# Shaping a nanobody against a Sharpea Hpt domain

The target is an Hpt domain-containing protein from Sharpea.

Target sequence: MKREDCILHGINYDDGVHRVVDNEELYQHFLKIFPQDPSYYELVNALASKKAEEAFQAAHKLKGVAANLSLDALYKPVCILVEELRRHDLSHIDQSFPPVKKAYVDIVDFITHSS

Starting nanobody, numbered sequentially along the chain: QVQLVESGGGLVQAGDSLRLSCAASGRPLSEYNVGWFRQALGKEREFVAVILYIGGFTYYTDSVKGRFTISRDNAKNTVYLQMNSLKPEDTAVYYCARWEPGNLLAPLRLSEIDYWGQGTQVTVSS

Predicted complex (target, then binder):
Amino acid sequence: MKREDCILHGINYDDGVHRVVDNEELYQHFLKIFPQDPSYYELVNALASKKAEEAFQAAHKLKGVAANLSLDALYKPVCILVEELRRHDLSHIDQSFPPVKKAYVDIVDFITHSS
Amino acid sequence: QVQLVESGGGLVQAGDSLRLSCAASGRPLSEYNVGWFRQALGKEREFVAVILYIGGFTYYTDSVKGRFTISRDNAKNTVYLQMNSLKPEDTAVYYCARWEPGNLLAPLRLSEIDYWGQGTQVTVSS
Repeated sequence: MKREDCILHGINYDDGVHRVVDNEELYQHFLKIFPQDPSYYELVNALASKKAEEAFQAAHKLKGVAANLSLDALYKPVCILVEELRRHDLSHIDQSFPPVKKAYVDIVDFITHSS
Repeated sequence: QVQLVESGGGLVQAGDSLRLSCAASGRPLSEYNVGWFRQALGKEREFVAVILYIGGFTYYTDSVKGRFTISRDNAKNTVYLQMNSLKPEDTAVYYCARWEPGNLLAPLRLSEIDYWGQGTQVTVSS
């Protein structure tokens, strides 16, 4: 994956490489395994079932992975969703979830088609 | 509630093999990142091998690549470190550890490790 293409898809490439102590090969490898992380689909399933605690746990995991990999476009909207779910507040999901979905799908599609 | 118990350490000759085991109680280790770390006398603790919760992805510190293999047996809730071609420089206390799945970078920042085992001594004589 090229650095410039990552940046266009909301991946803070330089910060990501820095977080792995400048091991660019390791960072690329972490990006390639991100689509295998189950947290997004766990979140979708929990929201569909209105299971607020399960949704919170899934969103919190997704936030952690997004932070570790510097997936800024995903990290920002998932932070908002996590704080609502921490309170078990499902009343704003129609506003707070679509940005998470869009960012996740965009990043996963990019990673999947770049290998 | 969470307990990590290492076993399999001992005194061996250079070139020998050992297999370390890390057995866990509580939640399945497959839900966590798990790693082996070591601390030689007078040195800081360092990561050796990691198996991530994502797809069983593994990675190793450079000095052990090709000689050590981390693996997981989910039925036994156990993680192994197969150590081949042991060198005197591998002498250390070996620790099993686990940490939250969302923290892929914890081996680079030991303070982010959630649970440590008690350690098992490995001594490699020349």

All structures and binding outcomes here are computed predictions, not assay results.

## Position 54 and the CDR3 loop

The first mutation is I to F at position 54, in the binder's CDR2, where isoleucine rests against target I33 and Q36. Is this variant going to bind worse? No, it is predicted to bind far better, and becomes the reference. Phenylalanine keeps those contacts and reaches target D37 and P38, while binder Y53 gains a hydrogen bond to target S39. The broad ring probably covers this patch more fully.

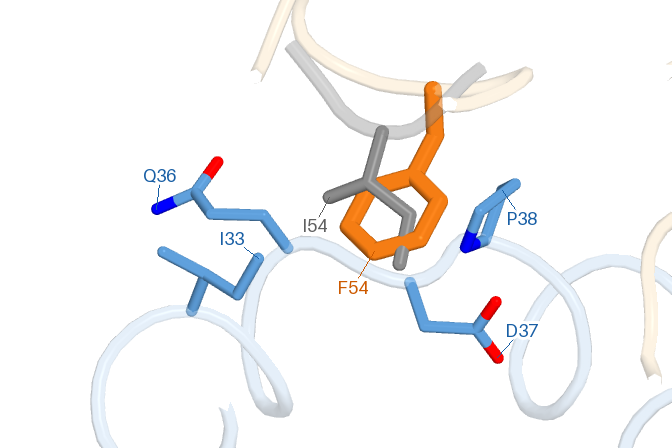
I to F at position 54 beside target I33, Q36, D37 and P38, with the old side chain gray, the new one orange and the target blue. In every panel, a dashed line is a polar contact in that particular model; the description keeps to bonds found in a majority of the models.

What follows from F to W at position 54, on that patch, plus G to K at position 102, whose backbone hydrogen-bonds to that of target V65? Predicted engagement is much weaker. Tryptophan loses target I33, and lysine trades the V65 bond for one to target N68 and contact with H60. Either mutation could be responsible.

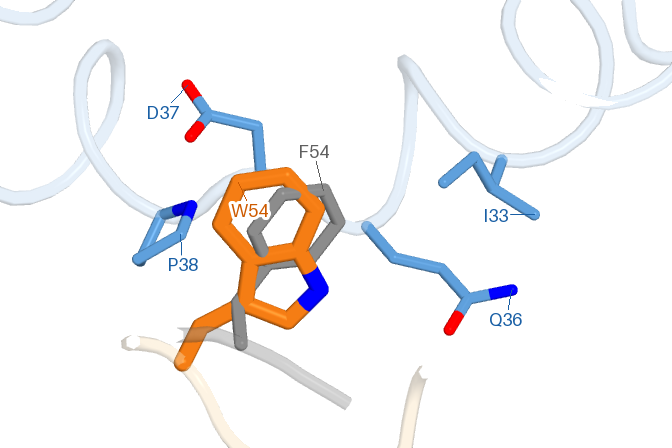
F to W at position 54, with target I33, Q36, D37 and P38.

How does binding change with L to Y at position 108, a CDR3 residue touching target V20? It gets a predicted boost, and this variant is the new reference. Tyrosine spans target V20, V21 and L26, probably burying more of their greasy surface than leucine can.

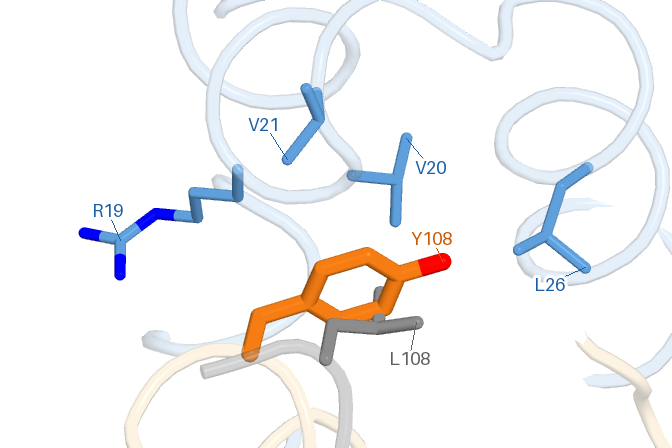
L to Y at position 108, with target R19, V20, V21 and L26.

## Around target F30, Q36 and V65

Binder Y59 lies against target L26 and F30, while binder N103 only grazes target N68. Do Y to F at position 59 and N to Y at position 103 affect binding? They seem to: modelled binding weakens sharply. The new F59 leaves target L26 for H29 and I33, Y103 still just brushes N68, and binder G102 and L104 lose target V65. The loss may reflect a displaced CDR3, but neither mutation can be singled out.

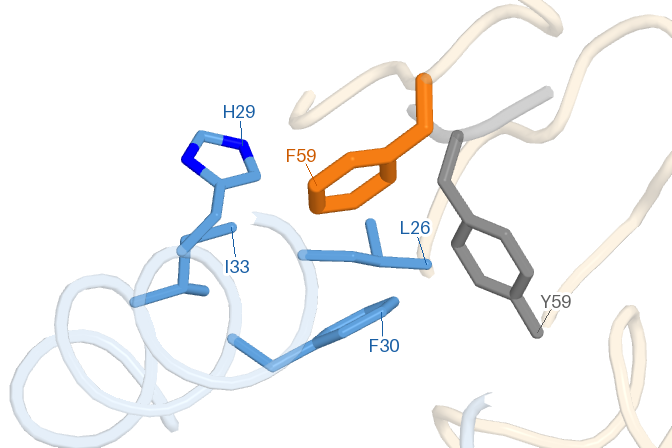
Y to F at position 59, with target L26, H29, F30 and I33.

Binder G55, in CDR2, has no lasting target contact. Does G to A at position 55 make a poorer binder than the reference? Yes, it is predicted to. Alanine touches target Q36, so an added contact is no guarantee of improvement. The loop may need glycine's small size or backbone freedom.

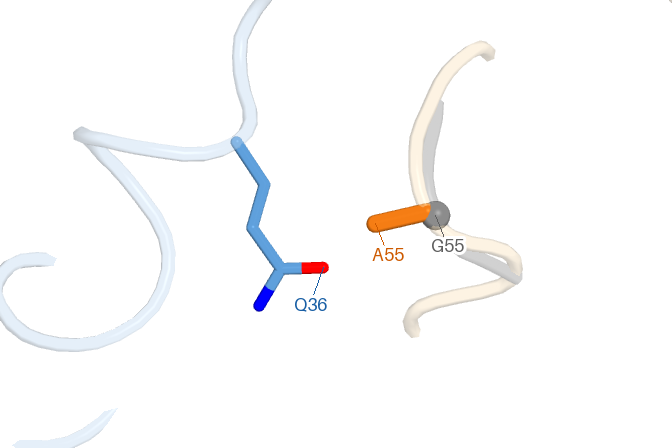
G to A at position 55, with target Q36.

Will G to Y at position 102, the site of the backbone bond to target V65, make binding worse? Yes, far worse in the prediction. Tyrosine meets target H60, K61 and G64 and bonds through its backbone to N68, but the V65 bond disappears. As with lysine, a bulky side chain seems to prevent the close approach glycine allows.

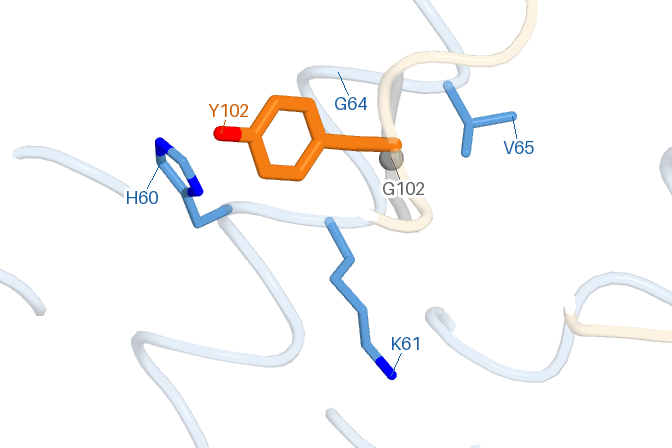
G to Y at position 102, with target H60, K61, G64 and V65.

What should we expect from L to F at position 52, which touches target F30, combined with G to R at position 102, the partner of target V65? Much weaker computed engagement. No reliable bound arrangement emerges, so contacts cannot explain it. The result fits a need for glycine at 102, though F52 may contribute.

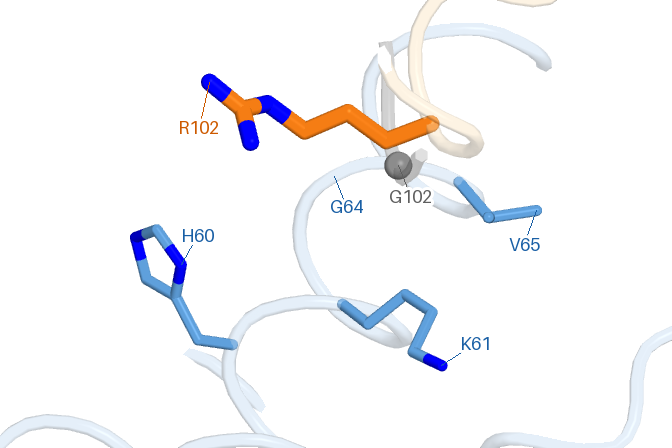
G to R at position 102, with target H60, K61, G64 and V65.

Binder L104 nestles against target F30, V65 and L69, with a backbone bond to N68. What does L to I at position 104 do? It leaves predicted binding about as is, and the reference stands. Isoleucine retains those interactions and also leans on N68. Binder N103 gains a hydrogen bond to target N68, while binder L105 loses target R19. Either similarly sized hydrophobe apparently fits.

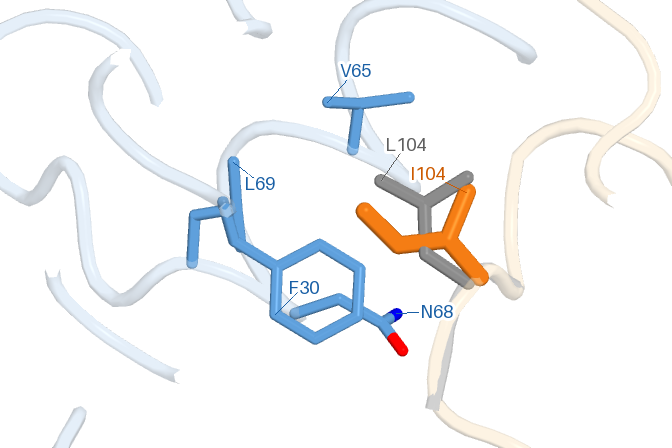
L to I at position 104, with target F30, V65, N68 and L69.

Does G to L at position 55, where glycine makes no steady contact, affect binding? It appears to: predicted binding falls steeply. The complex is too uncertain to read contacts from, but alongside alanine, this suggests that larger side chains are increasingly hard to accommodate here.

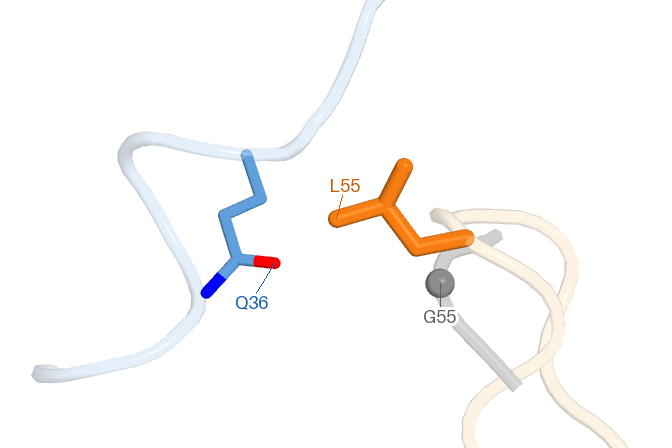
G to L at position 55, with target Q36.

## The surface from target L26 to P38

Binder F54 covers target I33, Q36, D37 and P38. Does F to N at position 54 give a poorer binder? Yes, a far poorer one by prediction. Asparagine instead hydrogen-bonds to target E42, and binder Y53 gives up its original bonds to target D37 and S39 for the S39 backbone and E42. A small polar group probably cannot hold the loop where the ring does.

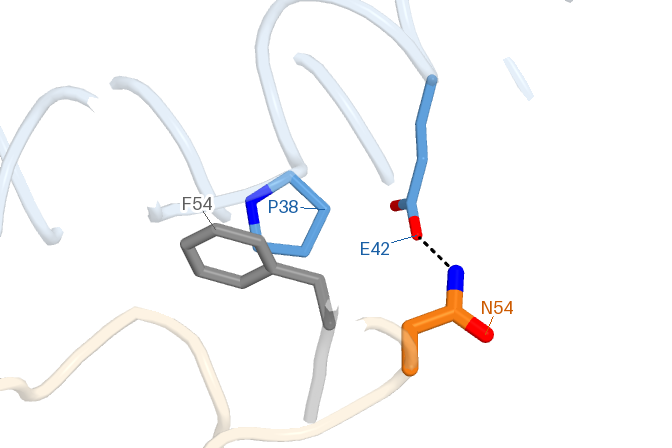
F to N at position 54, with target P38 and E42 and the old binder laid onto the new pose.

Next come L to I at position 104, against target F30, V65, N68 and L69, and P to F at position 107, a CDR3 site with no stable contact. Will this variant bind worse? No, it is expected to bind better, and both mutations enter the reference. F107 settles onto target L26 and F30, and binder Y108 gains a hydrogen bond to target N23, although binder F54 loses target I33. Since I104 alone is neutral, the gain likely comes from the new ring covering hydrophobic surface.

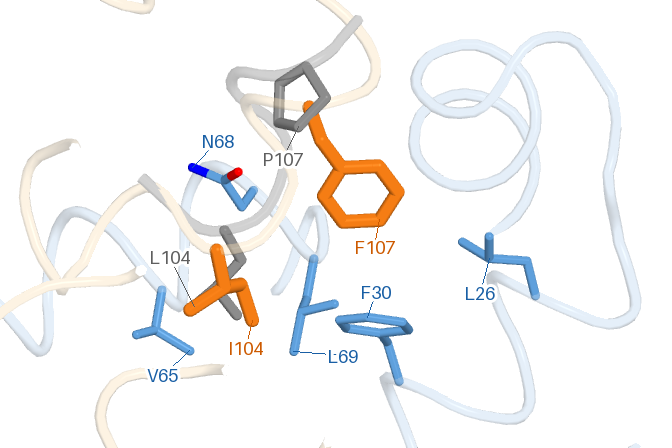
L to I at position 104 and P to F at position 107, with target L26, F30, V65, N68 and L69.

Binder F54 now touches target Q36, D37 and P38, and binder F57, also in CDR2, touches target I33 and Q36. What comes of F to N at position 54 with F to Y at position 57? Weaker predicted engagement. Asparagine keeps only P38, and binder Y53 loses its bond to target S39. Y57 holds I33 and hydrogen-bonds to target H29, but leaves Q36. Asparagine's earlier result makes it the likelier cause, and tyrosine's own effect is unresolved.

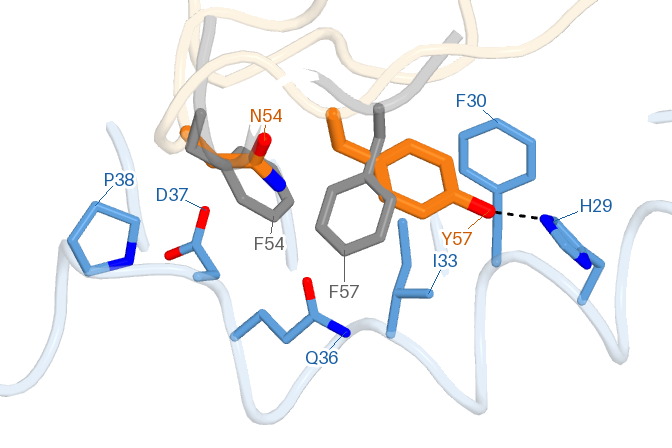
F to N at position 54 and F to Y at position 57, with target H29, F30, I33, Q36, D37 and P38.

At those same contacts, how do F to V at position 54 and F to L at position 57 change binding? They erode it badly in the model. Valine touches only target D37, leucine only I33, and binder Y53 loses its hold on target D37, S39 and K61. Hydrophobicity alone seems insufficient: the reach of one or both rings probably matters.

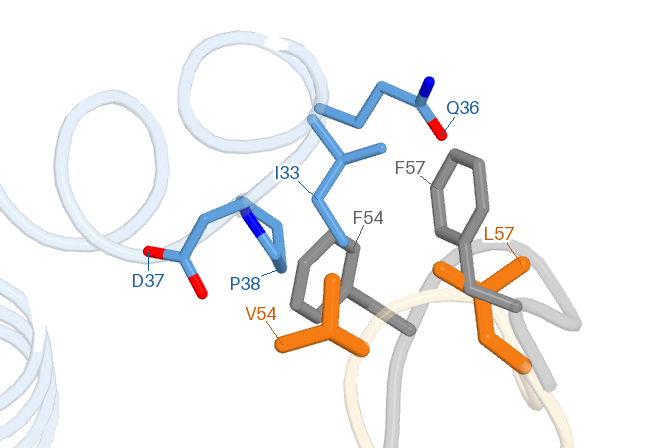
F to V at position 54 and F to L at position 57, with target I33, Q36, D37 and P38.

## The patches at target V20 and D37

Binder Y108 covers target V20, V21 and L26 and hydrogen-bonds to N23. Does Y to F at position 108 affect binding? Not appreciably in the prediction, so tyrosine stays. Phenylalanine loses the hydrogen bond but covers the same hydrophobic residues, suggesting that the ring matters more than the hydroxyl.

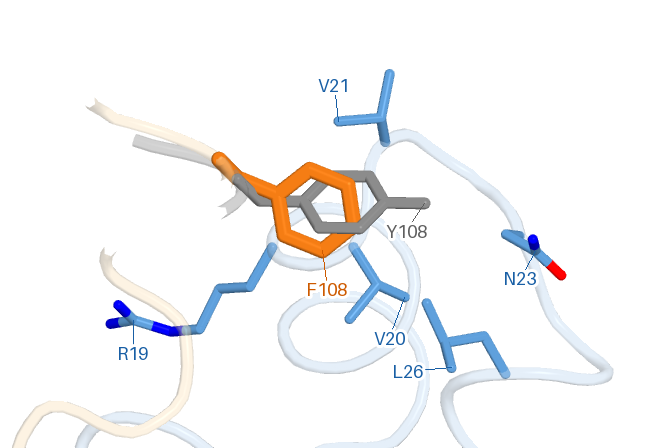
Y to F at position 108, with target R19, V20, V21, N23 and L26.

Binder L52 touches target F30, while binder Y53 hydrogen-bonds to target D37 and S39 and rests on P38 and K61. Do L to F at position 52 and Y to Q at position 53 make a poorer binder? Yes, a much poorer one as computed. F52 still touches F30, but glutamine finds no steady partner, and binder CDR3 loses contacts with target N23, L26 and N68. Losing tyrosine's ring and hydroxyl is a plausible cause, though the mutations are not separated.

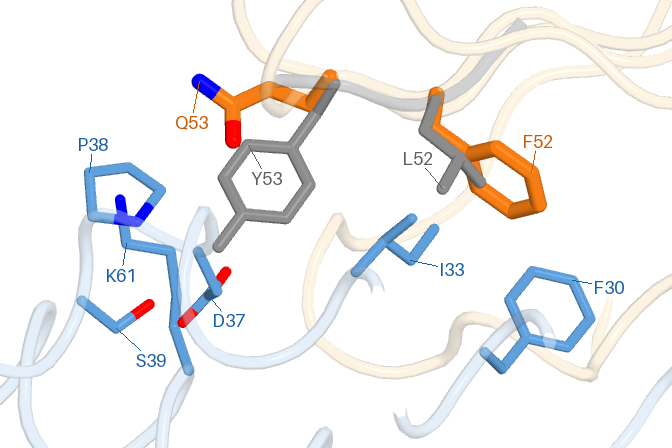
Y to Q at position 53 and L to F at position 52, with target F30, I33, D37, P38, S39 and K61.

## What this target wants

The best design carries F54, I104, F107 and Y108. It has a confidently modelled interface and is predicted to bind far better than the starting nanobody.

Its sequence: QVQLVESGGGLVQAGDSLRLSCAASGRPLSEYNVGWFRQALGKEREFVAVILYFGGFTYYTDSVKGRFTISRDNAKNTVYLQMNSLKPEDTAVYYCARWEPGNILAFYRLSEIDYWGQGTQVTVSS

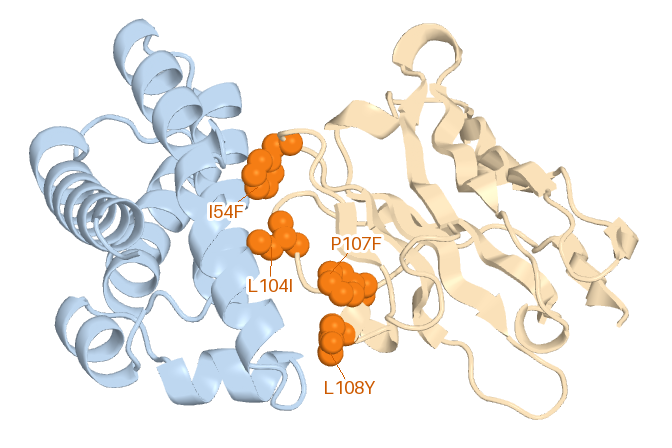
The final complex, with the target pale blue, the binder pale orange and side chains that differ from the start as orange spheres.

The predictions favor aromatic rings on the target's exposed patches: phenylalanine at binder position 54 over target Q36 to P38, phenylalanine at 107 over L26 and F30, and tyrosine or phenylalanine at 108 over V20, V21 and L26. Leucine or isoleucine suits binder position 104, against target F30, V65 and L69.

They also favor keeping binder Y53 for its bonds to target D37 and S39, along with binder L52, F57, Y59 and N103, though these are only ever changed in pairs. The mutations to avoid are small or polar replacements at binder position 54 and added side chains at 55 or 102, where glycine appears to preserve the shape of CDR2 and the backbone bond to target V65, respectively.